Fitting an antibody to a hydrophobic patch with a basic rim

An exposed hydrophobic patch bordered by positive charges poses a double problem: a binder must cover the nonpolar side chains while leaving the charged and polar groups either paired or in water. An antibody Fv faced such a site on a DUF192 domain-containing protein from the Terrabacteria group. All structures here were modelled, and every effect on binding is a prediction drawn from them.

Target sequence: MKEYYLLLGNKKIKIKKASKFLQRLIGLIGKKEFNYGLLFNNCNSIHTFFMRTEIDIIAFDNDNKIIYFKSKVPKNKILKIKNNLKDTSIIELPSNTIKNLNIGDKLTFKSK

Starting antibody: VH: QVQLLESGAELARPGASVKLSCKASGYTFTSFIMQWVRQRPGQGLEWIGAILTYSGDTRYSQKFKGKATLTADTSSSTASMQLSSLASEDSAVYYCARGDYYLDYWGQGTSVTVSS VL: DIQMTQSPSSLSASLGGKVTITCKANQDIYELIAWYQHKPGKGPRLLIYYADELQSGISSRFSGSGSGRDYSFSISNLEPEDAATYYCLQIDTGDKTFGGGTKLEIK

Co-folded model of the target and the binder:
């Protein structure tokens, strides 16, 4: 799995890319504590069915501009991002990771 | 081609148990949630519960807790539902359906008849 | 718990006509609704998902619309094979809730 880092203000969050089908299906299901985010490219919907905890999410377009975010997404919910599938990526993050974001802000990723 | 093949009709006495099966083919079984729905005679569709086939984690409608038990066997790509303590109101057609979000493919249904 | 009130419970219509069926939720469901066709002896068939998206392989004679709590489903240019029972399903939560169903007869 390739490793990336997302910069959120003064935080640096390790990001794992869910590229295999099973990784995309399972996501963070079954995990109670984790310190990384999970990136889904070409994805405009998520569910929290069977989740052990709440999560934060950020959705962004192919220009890395934030188009949607939500902190503390409840368990047992479905969220659909109103944006084209091919132009949408979603990051699932530990709960309470998001602070002071605005729609249209540009996300910065670092590889390594 | 996605196919969900359900087990044959069941005739049972009150108080008995039955186990219904749903064999999946044409897709990776562990990649989708399997859901169960019933329809009593003259009634609409009722959601029973769901199983994450990869892990065996389950969630049930409140009405069916204690009545239905969902399992999955990944080696045979088969989801099963056991119905316990059968009563006449459990007479229905039972469906399996696949889907994490909406239910896109359904089995043909299994008829369960409970009579003395 | 999300409740779906589907109406009418039954209706009759002529070949070539148009029918509209509604579902009302007791809370906002954000277009997270699907519509199914059910014929005796067969499993239900997905027609519409996310309120207005047509499932692959389904005729464009079927359509859906709505927002908030109020959703509609329509069949145009009715054909004999459209005789069936139709159900809405809310998919906003993992605990699925069906509408009560609408039995469509073709005269």
């Amino acid at each position: 799995m390739k490793e990336y880092y997302l910069l959120l203000g003064n935080k640096k969050i390790k990001i794992k890319k869910a590229s295999k089908f099973l990784q995309r299906l399972i996501g963070l299901i079954g995990k109670k504590e984790f310190n990384y985010g999970l990136l889904f490219n070409n994805c405009n919907s998520i569910h929290t069915f069977f989740m052990r905890t709440e999560i934060d999410i950020i959705a962004f377009d192919n220009d890395n501009k934030i188009i949607y975010f939500k902190s503390k997404v409840p368990k047992n919910k479905i969220l659909k991002i109103k944006n084209n599938l091919k132009d949408t990526s979603i990051i699932e993050l530990p709960s309470n990771t998001i602070k002071n974001l605005n729609i249209g802000d540009k996300l910065t990723f670092k590889s390594k | 081609q996605v196919q969900l093949l359900e087990s044959g009709a069941e005739l049972a006495r009150p108080g008995a148990s039955v186990k219904l099966s749903c064999k999946a083919s044409g897709y990776t079984f562990t990649s989708f949630i399997m859901q169960w729905v019933r329809q009593r005679p003259g009634q609409g569709l009722e959601w029973i519960g769901a199983i994450l086939t990869y892990s065996g984690d389950t969630r049930y409608s409140q009405k069916f807790k204690g009545k239905a038990t969902l399992t999955a066997d990944t080696s045979s790509s088969t989801a099963s539902m056991q119905l316990s303590s059968l009563a006449s109101e459990d007479s229905a057609v039972y469906y399996c359906a696949r889907g994490d979000y909406y239910l896109d493919y359904w089995g043909q249904g299994t008829s369960v008849t409970v009579s003395s | 718990d999300i409740q779906m009130t589907q109406s009418p419970s039954s209706l009759s219509a002529s070949l070539g006509g148009k029918v509209t069926i509604t579902c009302k939720a007791n809370q906002d469901i954000y277009e997270l609704i699907a519509w199914y066709q059910h014929k005796p002896g067969k499993g239900p068939r997905l027609l519409i998902y996310y309120a207005d998206e047509l499932q692959s392989g389904i005729s464009s004679r079927f359509s859906g619309s709505g927002s908030g709590r109020d959703y509609s489903f329509s069949i145009s240019n009715l054909e004999p094979e459209d005789a069936a029972t139709y159900y809405c399903l809310q998919i906003d939560t993992g605990d699925k809730t069906f509408g009560g169903g609408t039995k469509l007869e073709i005269k």

Heavy- and light-chain residues carry the prefixes H: and L:, and target residues carry none. Numbering runs sequentially along each chain.

In the starting model, H:I33, H:L52 and H:D57 gathered around the target's loop residue F50, while H:S31 and H:Y54 met the helical residues F21, L22 and I26. H:Y101 lay across S45, I46, H47 and I78. At the rim, L:D92, L:E53 and L:E31 formed salt bridges with K77, K80 and K82, respectively. Each trial mutated the best design so far, called the incumbent.

In trial 1, the H:D57T/H:D100N/L:T93K variant was predicted to bind the target far worse. H:D57 had rested against F50, H:D100 had grazed H47, and L:T93 had brushed K77. The variant could not be placed reliably, so its new contacts were unknown. Removing acids and adding a lysine may have suited the basic site poorly.

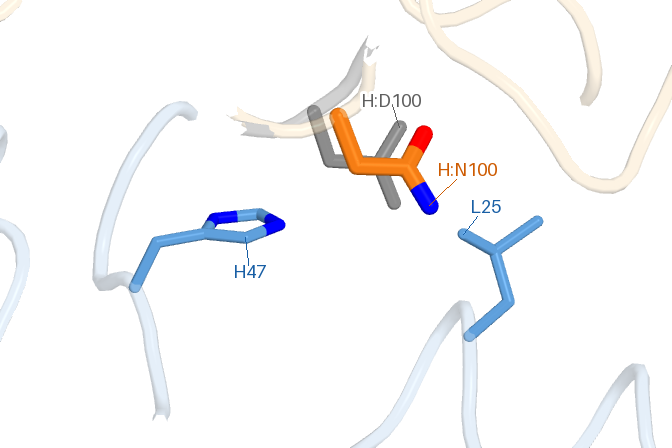
H:D100N near L25 and H47, overlaid on the earlier pose, with the old side chain gray, the new one orange and target residues blue. Throughout, dashed lines are the polar contacts of just the one model drawn; the text counts only contacts that most of the models share.

Trial 2 set H:S31P/H:I33R/L:D95N against the incumbent, and the prediction was far worse. No dependable binding geometry emerged. Arginine introduced a charge where H:I33 had met F49 and F50, a plausible cost, although proline could also have distorted the loop facing F21.

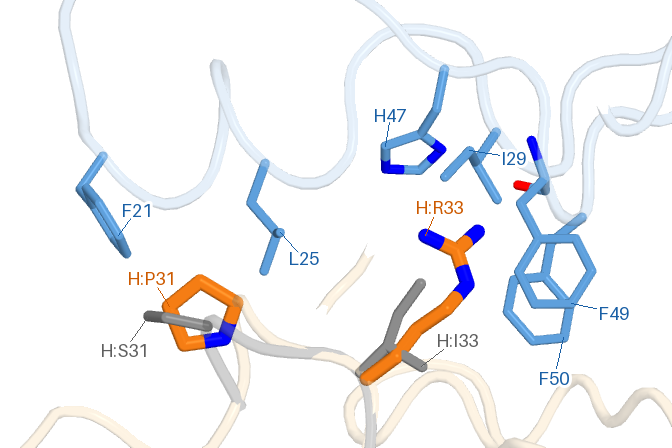
H:I33R and H:S31P overlaid on the earlier pose, with F21, F49 and F50.

In trial 3, predicted binding after H:D57H/L:T93L/L:G94V deteriorated sharply. L:T93 and L:G94 had only skimmed the surface around N76, and bulkier residues may have crowded it. The model was too uncertain to separate this from the change beside F50 at H:57.

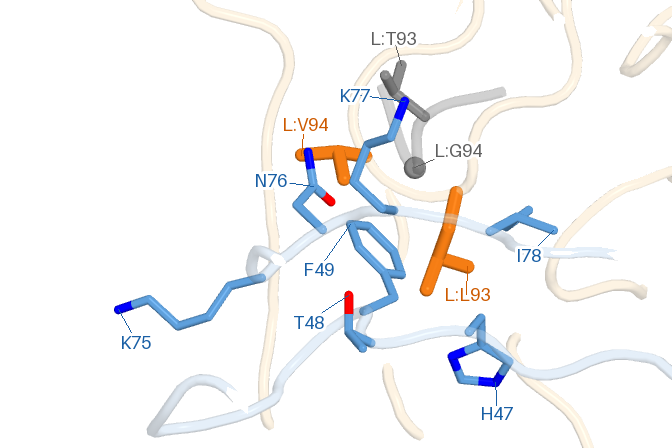
L:T93L and L:G94V overlaid on the earlier pose, near F49, N76 and K77.

The H:S31N/H:R59L/L:D95G variant of trial 4 was expected to bind far worse, and it found no settled orientation. H:R59 had lain against N76 and hydrogen-bonded to it. A leucine side chain cannot make that bond, which may explain part of the loss.

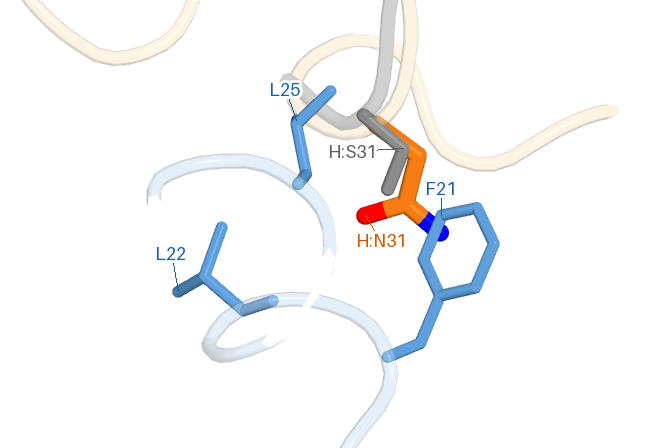
H:S31N overlaid on the earlier pose, beside F21, L22 and L25.

Trial 5 compared H:S31Y/H:L52A/L:D92Y with the incumbent, and the prediction was better. H:Y31 kept F21 and reached Q23, while the smaller H:A52 kept F50 but released I29. L:Y92 traded the salt bridge for packing against K77 and preserved the backbone hydrogen bond to I78. Aromatic rings can lie well along a lysine's hydrocarbon stem, which may have offset the lost charge pair. Elsewhere, H:R59 gained F50, H:D100 hydrogen-bonded to H47, and H:Y54 left L22. No mutation could be credited alone, and all were carried forward.

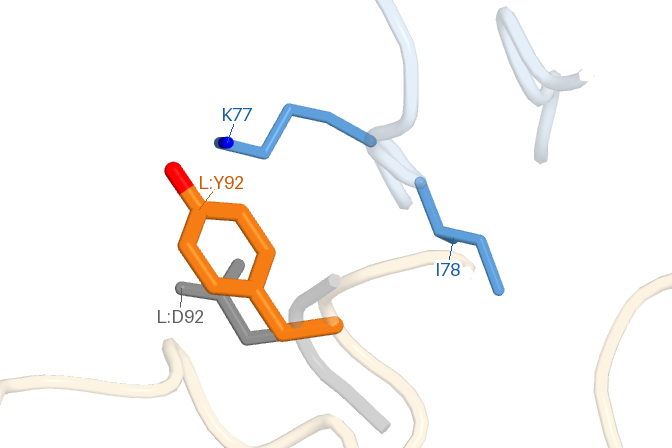
L:D92Y beside K77 and I78.

In trial 6, computed binding after H:Y31R/H:Y101N/L:G94Y fell steeply, leaving no trustworthy pose. The mutations removed the rings that had covered F21 and the strand surface around H47. They also replaced L:G94, whose backbone now hydrogen-bonded to N76, perhaps in a conformation that favored glycine.

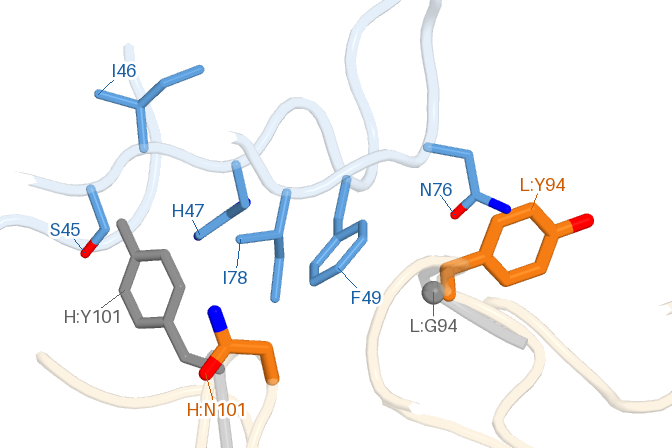
H:Y101N and L:G94Y overlaid on the earlier pose, with H47, N76 and I78.

The H:S55T/L:T93S variant of trial 7 was predicted to bind better. H:T55 made a glancing contact with I29, where serine had had no steady partner, and L:S93 stayed against K77. L:D95 gained a hydrogen bond to N76, but H:R59 lost F50 and H:D100 lost H47. These exchanges did not clearly explain the gain. The variant became the incumbent.

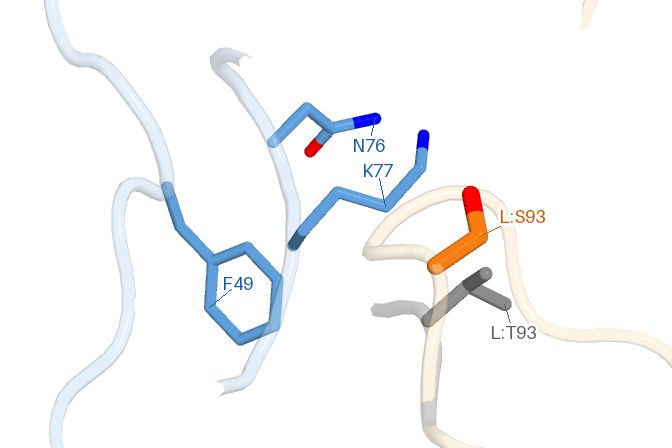
L:T93S with F49, N76 and K77.

Trial 8 weighed H:T30I/H:Y101M/L:I91M against the incumbent, with a far worse predicted result. H:Y101 had been hydrogen-bonding to the backbone of S45, and both it and L:I91 had pressed on I78. Flexible methionines may have fitted there less snugly, although no reliable complex was obtained to show it.

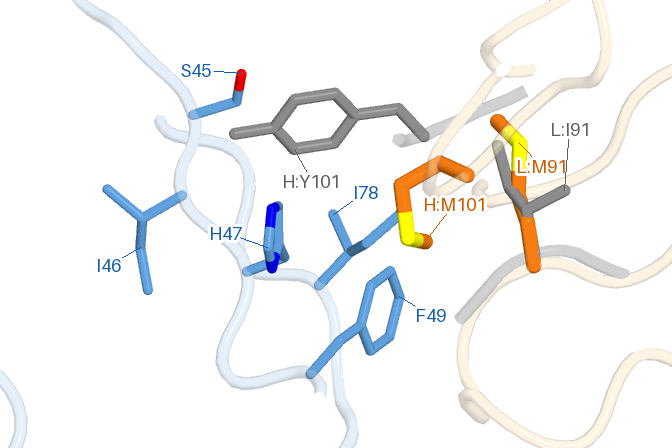
H:Y101M and L:I91M overlaid on the earlier pose, with S45, H47 and I78.

In trial 9, modelled binding after L:L32F/L:S93T deteriorated greatly, and the antibody's placement became uncertain. Threonine at L:93 had been accommodated in earlier incumbents, so suspicion fell more on phenylalanine, possibly too large for the space L:L32 had occupied against I78.

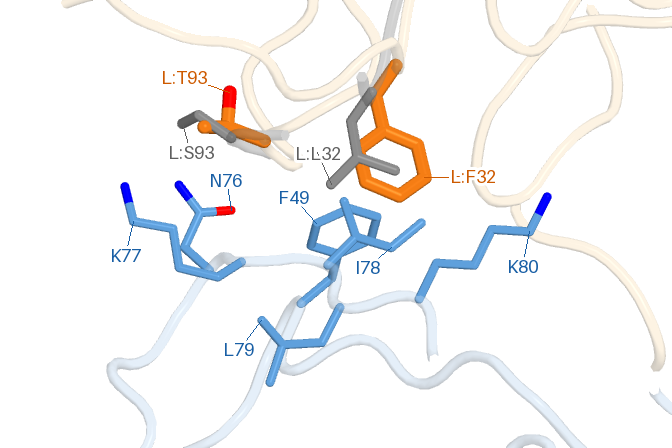
L:L32F and L:S93T near K77, I78 and K80.

The L:S93A/L:G94Y variant of trial 10 was expected to bind far worse. The original residues had supplied packing against K77 and a backbone hydrogen bond to N76, and what replaced these could not be determined. The result again suggested that this loop needed its glycine, though the lost serine hydroxyl might also have mattered.

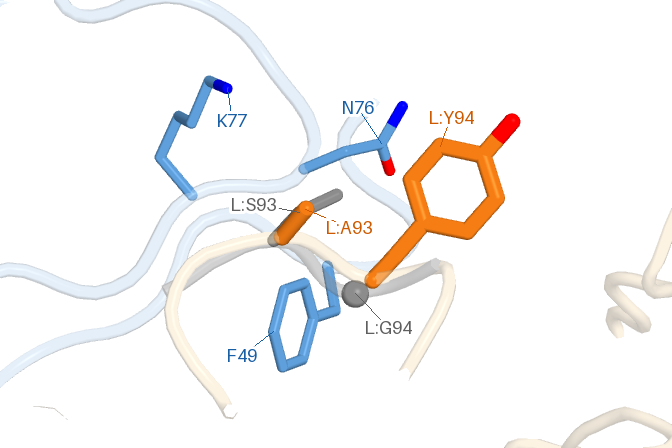
L:S93A and L:G94Y with F49, N76 and K77.

Trial 11 set H:I33A/L:L32A/L:E53K against the incumbent, and the prediction was far worse, with no well-defined complex. The alanines trimmed side chains that had covered F49, F50 and I78. L:E53 had no steady partner in this incumbent, but reversing its charge could have repelled the basic rim.

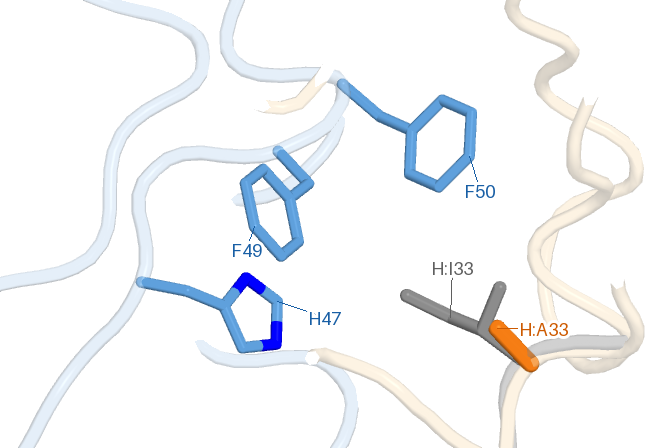
H:I33A overlaid on the earlier pose, with H47, F49 and F50.

In trial 12, expected binding after H:Y101F/L:Y92K/L:G94L dropped sharply. H:101 lost the hydroxyl suited to bonding with S45, lysine replaced the ring against the positively charged K77, and the glycine facing N76 was removed. Without a credible pose, these possible costs could not be apportioned.

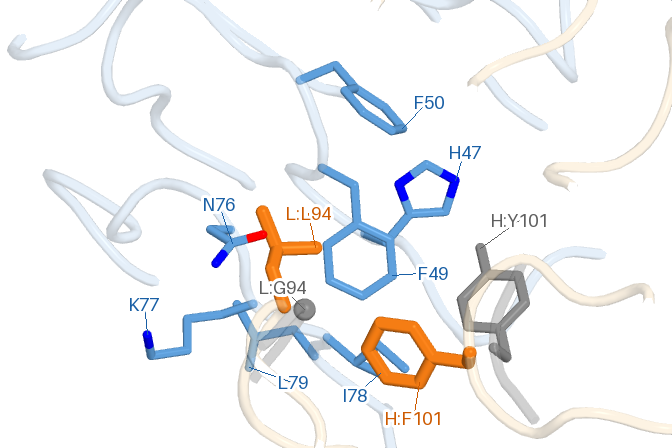
H:Y101F and L:G94L overlaid on the earlier pose, with H47, F49, N76 and I78.

The H:F32Y/H:D57Y/L:G94P variant of trial 13 was predicted to bind far worse, and its contacts were unresolved. H:F32 had scarcely reached L25. Likelier liabilities were the added bulk beside F50 at H:57 and the proline facing N76, which restricts the backbone and lacks an amide hydrogen.

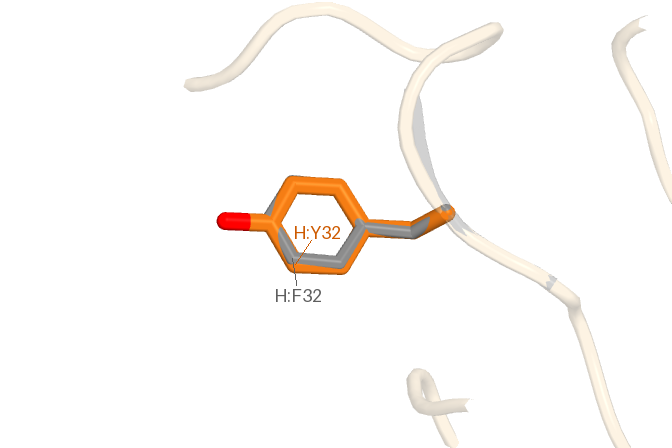
H:F32Y overlaid on the earlier pose, with no target residue close enough to draw.

Trial 14 compared H:I33Q/H:A52L/L:E53K with the incumbent, and the computed result was far worse. No convincing arrangement appeared. Leucine at H:52 merely restored the starting residue, so the polar glutamine facing F49 and F50, or the charge reversal at L:53, seemed the stronger explanation.

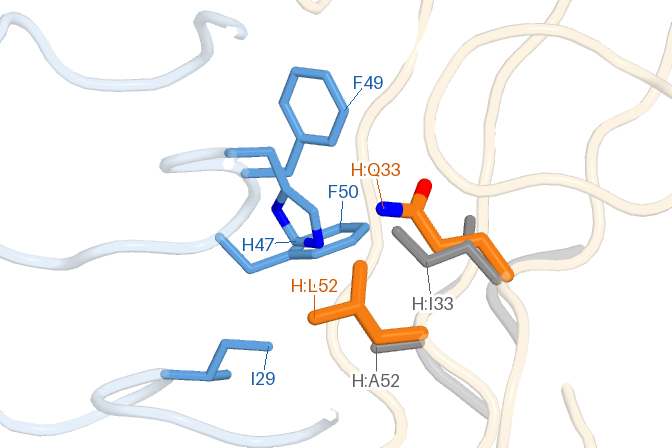
H:I33Q and H:A52L overlaid on the earlier pose, with I29, F49 and F50.

In trial 15, predicted binding after H:Y101F/H:Y102K/L:L32A/L:Y50F improved. H:F101 retained only I78, giving up S45, I46 and H47. L:A32 hardly reached I78 and L:I91 left it, but L:F50 extended from K80 onto S45 and I78, perhaps using the vacated space. H:A50 and H:R59 gained packing against the target's F50, and H:D100 recovered its hydrogen bond to H47. H:102 made no steady contact before or after. H:Y101F and L:L32A had each appeared in a rejected variant, so those losses probably depended on the accompanying mutations. The whole set was carried forward.

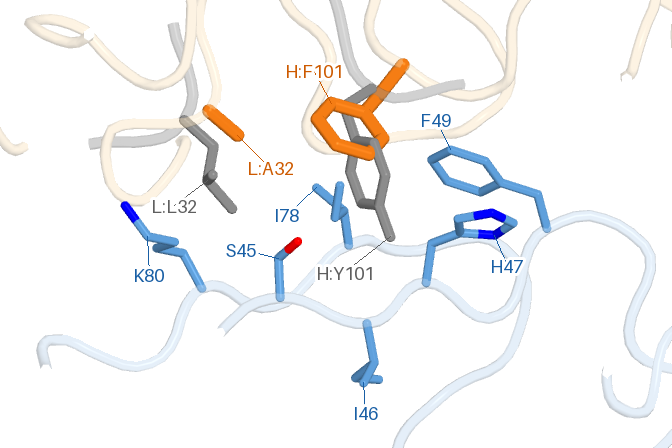
H:Y101F and L:L32A with S45, H47, I78 and K80.

The H:Y31F/L:F50Q/L:E53Q/L:Y92L variant of trial 16 was predicted to bind far worse, and the antibody shifted on the target. L:Q50 exchanged the packing on S45, I78 and K80 for a hydrogen bond to the backbone of N42. L:Q53 lacked the salt bridge to K80 that the incumbent had regained. L:L92 lay against I78 and K80 without the backbone bond, and H:F31 left L22 to graze I26. H:I33 lost F49, H:D57 lost F50 and H:R59 lost N76, and new contacts with G30 and R52 apparently did not compensate.

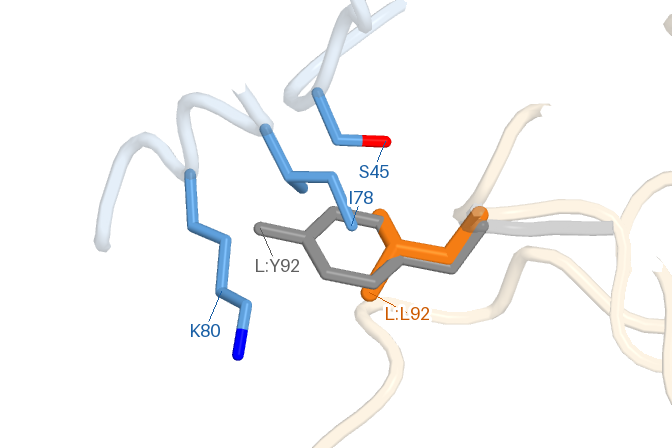
L:Y92L with S45, I78 and K80, the earlier antibody overlaid on the new pose.

The best design was therefore that of trial 15, which included the mutations of trials 5 and 7 and was predicted to bind far better than the start.

Final antibody: VH: QVQLLESGAELARPGASVKLSCKASGYTFTYFIMQWVRQRPGQGLEWIGAIATYTGDTRYSQKFKGKATLTADTSSSTASMQLSSLASEDSAVYYCARGDFKLDYWGQGTSVTVSS VL: DIQMTQSPSSLSASLGGKVTITCKANQDIYEAIAWYQHKPGKGPRLLIYFADELQSGISSRFSGSGSGRDYSFSISNLEPEDAATYYCLQIYSGDKTFGGGTKLEIK

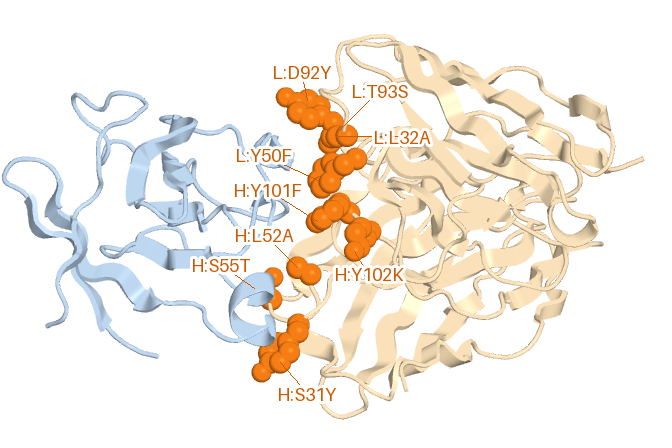
The final complex, with the target pale blue, the antibody pale orange and side chains that differ from the start as orange spheres.

The predictions favored a nonpolar cover for the patch: isoleucine at H:33 against F49 and F50, small alanines at H:50 and H:52 beside F50, phenylalanines at H:101 and L:50 over I78, and tyrosines at H:31 and H:54 against the helix. Around it they favored acids, with H:D57, L:E53 and L:E31 pairing with R52, K80 and K82, respectively, and H:D100 bonding to H47. K77 accepted the ring of L:Y92, whose backbone bonded to I78, while H:R59, L:G94 and L:D95 held N76.

They disfavored variants that replaced L:G94 or H:D57, made H:33 small or polar, removed the ring at H:101 or L:50, or placed lysine near the basic rim. Because every mutation was tried in combination, these preferences remain inferences about individual positions.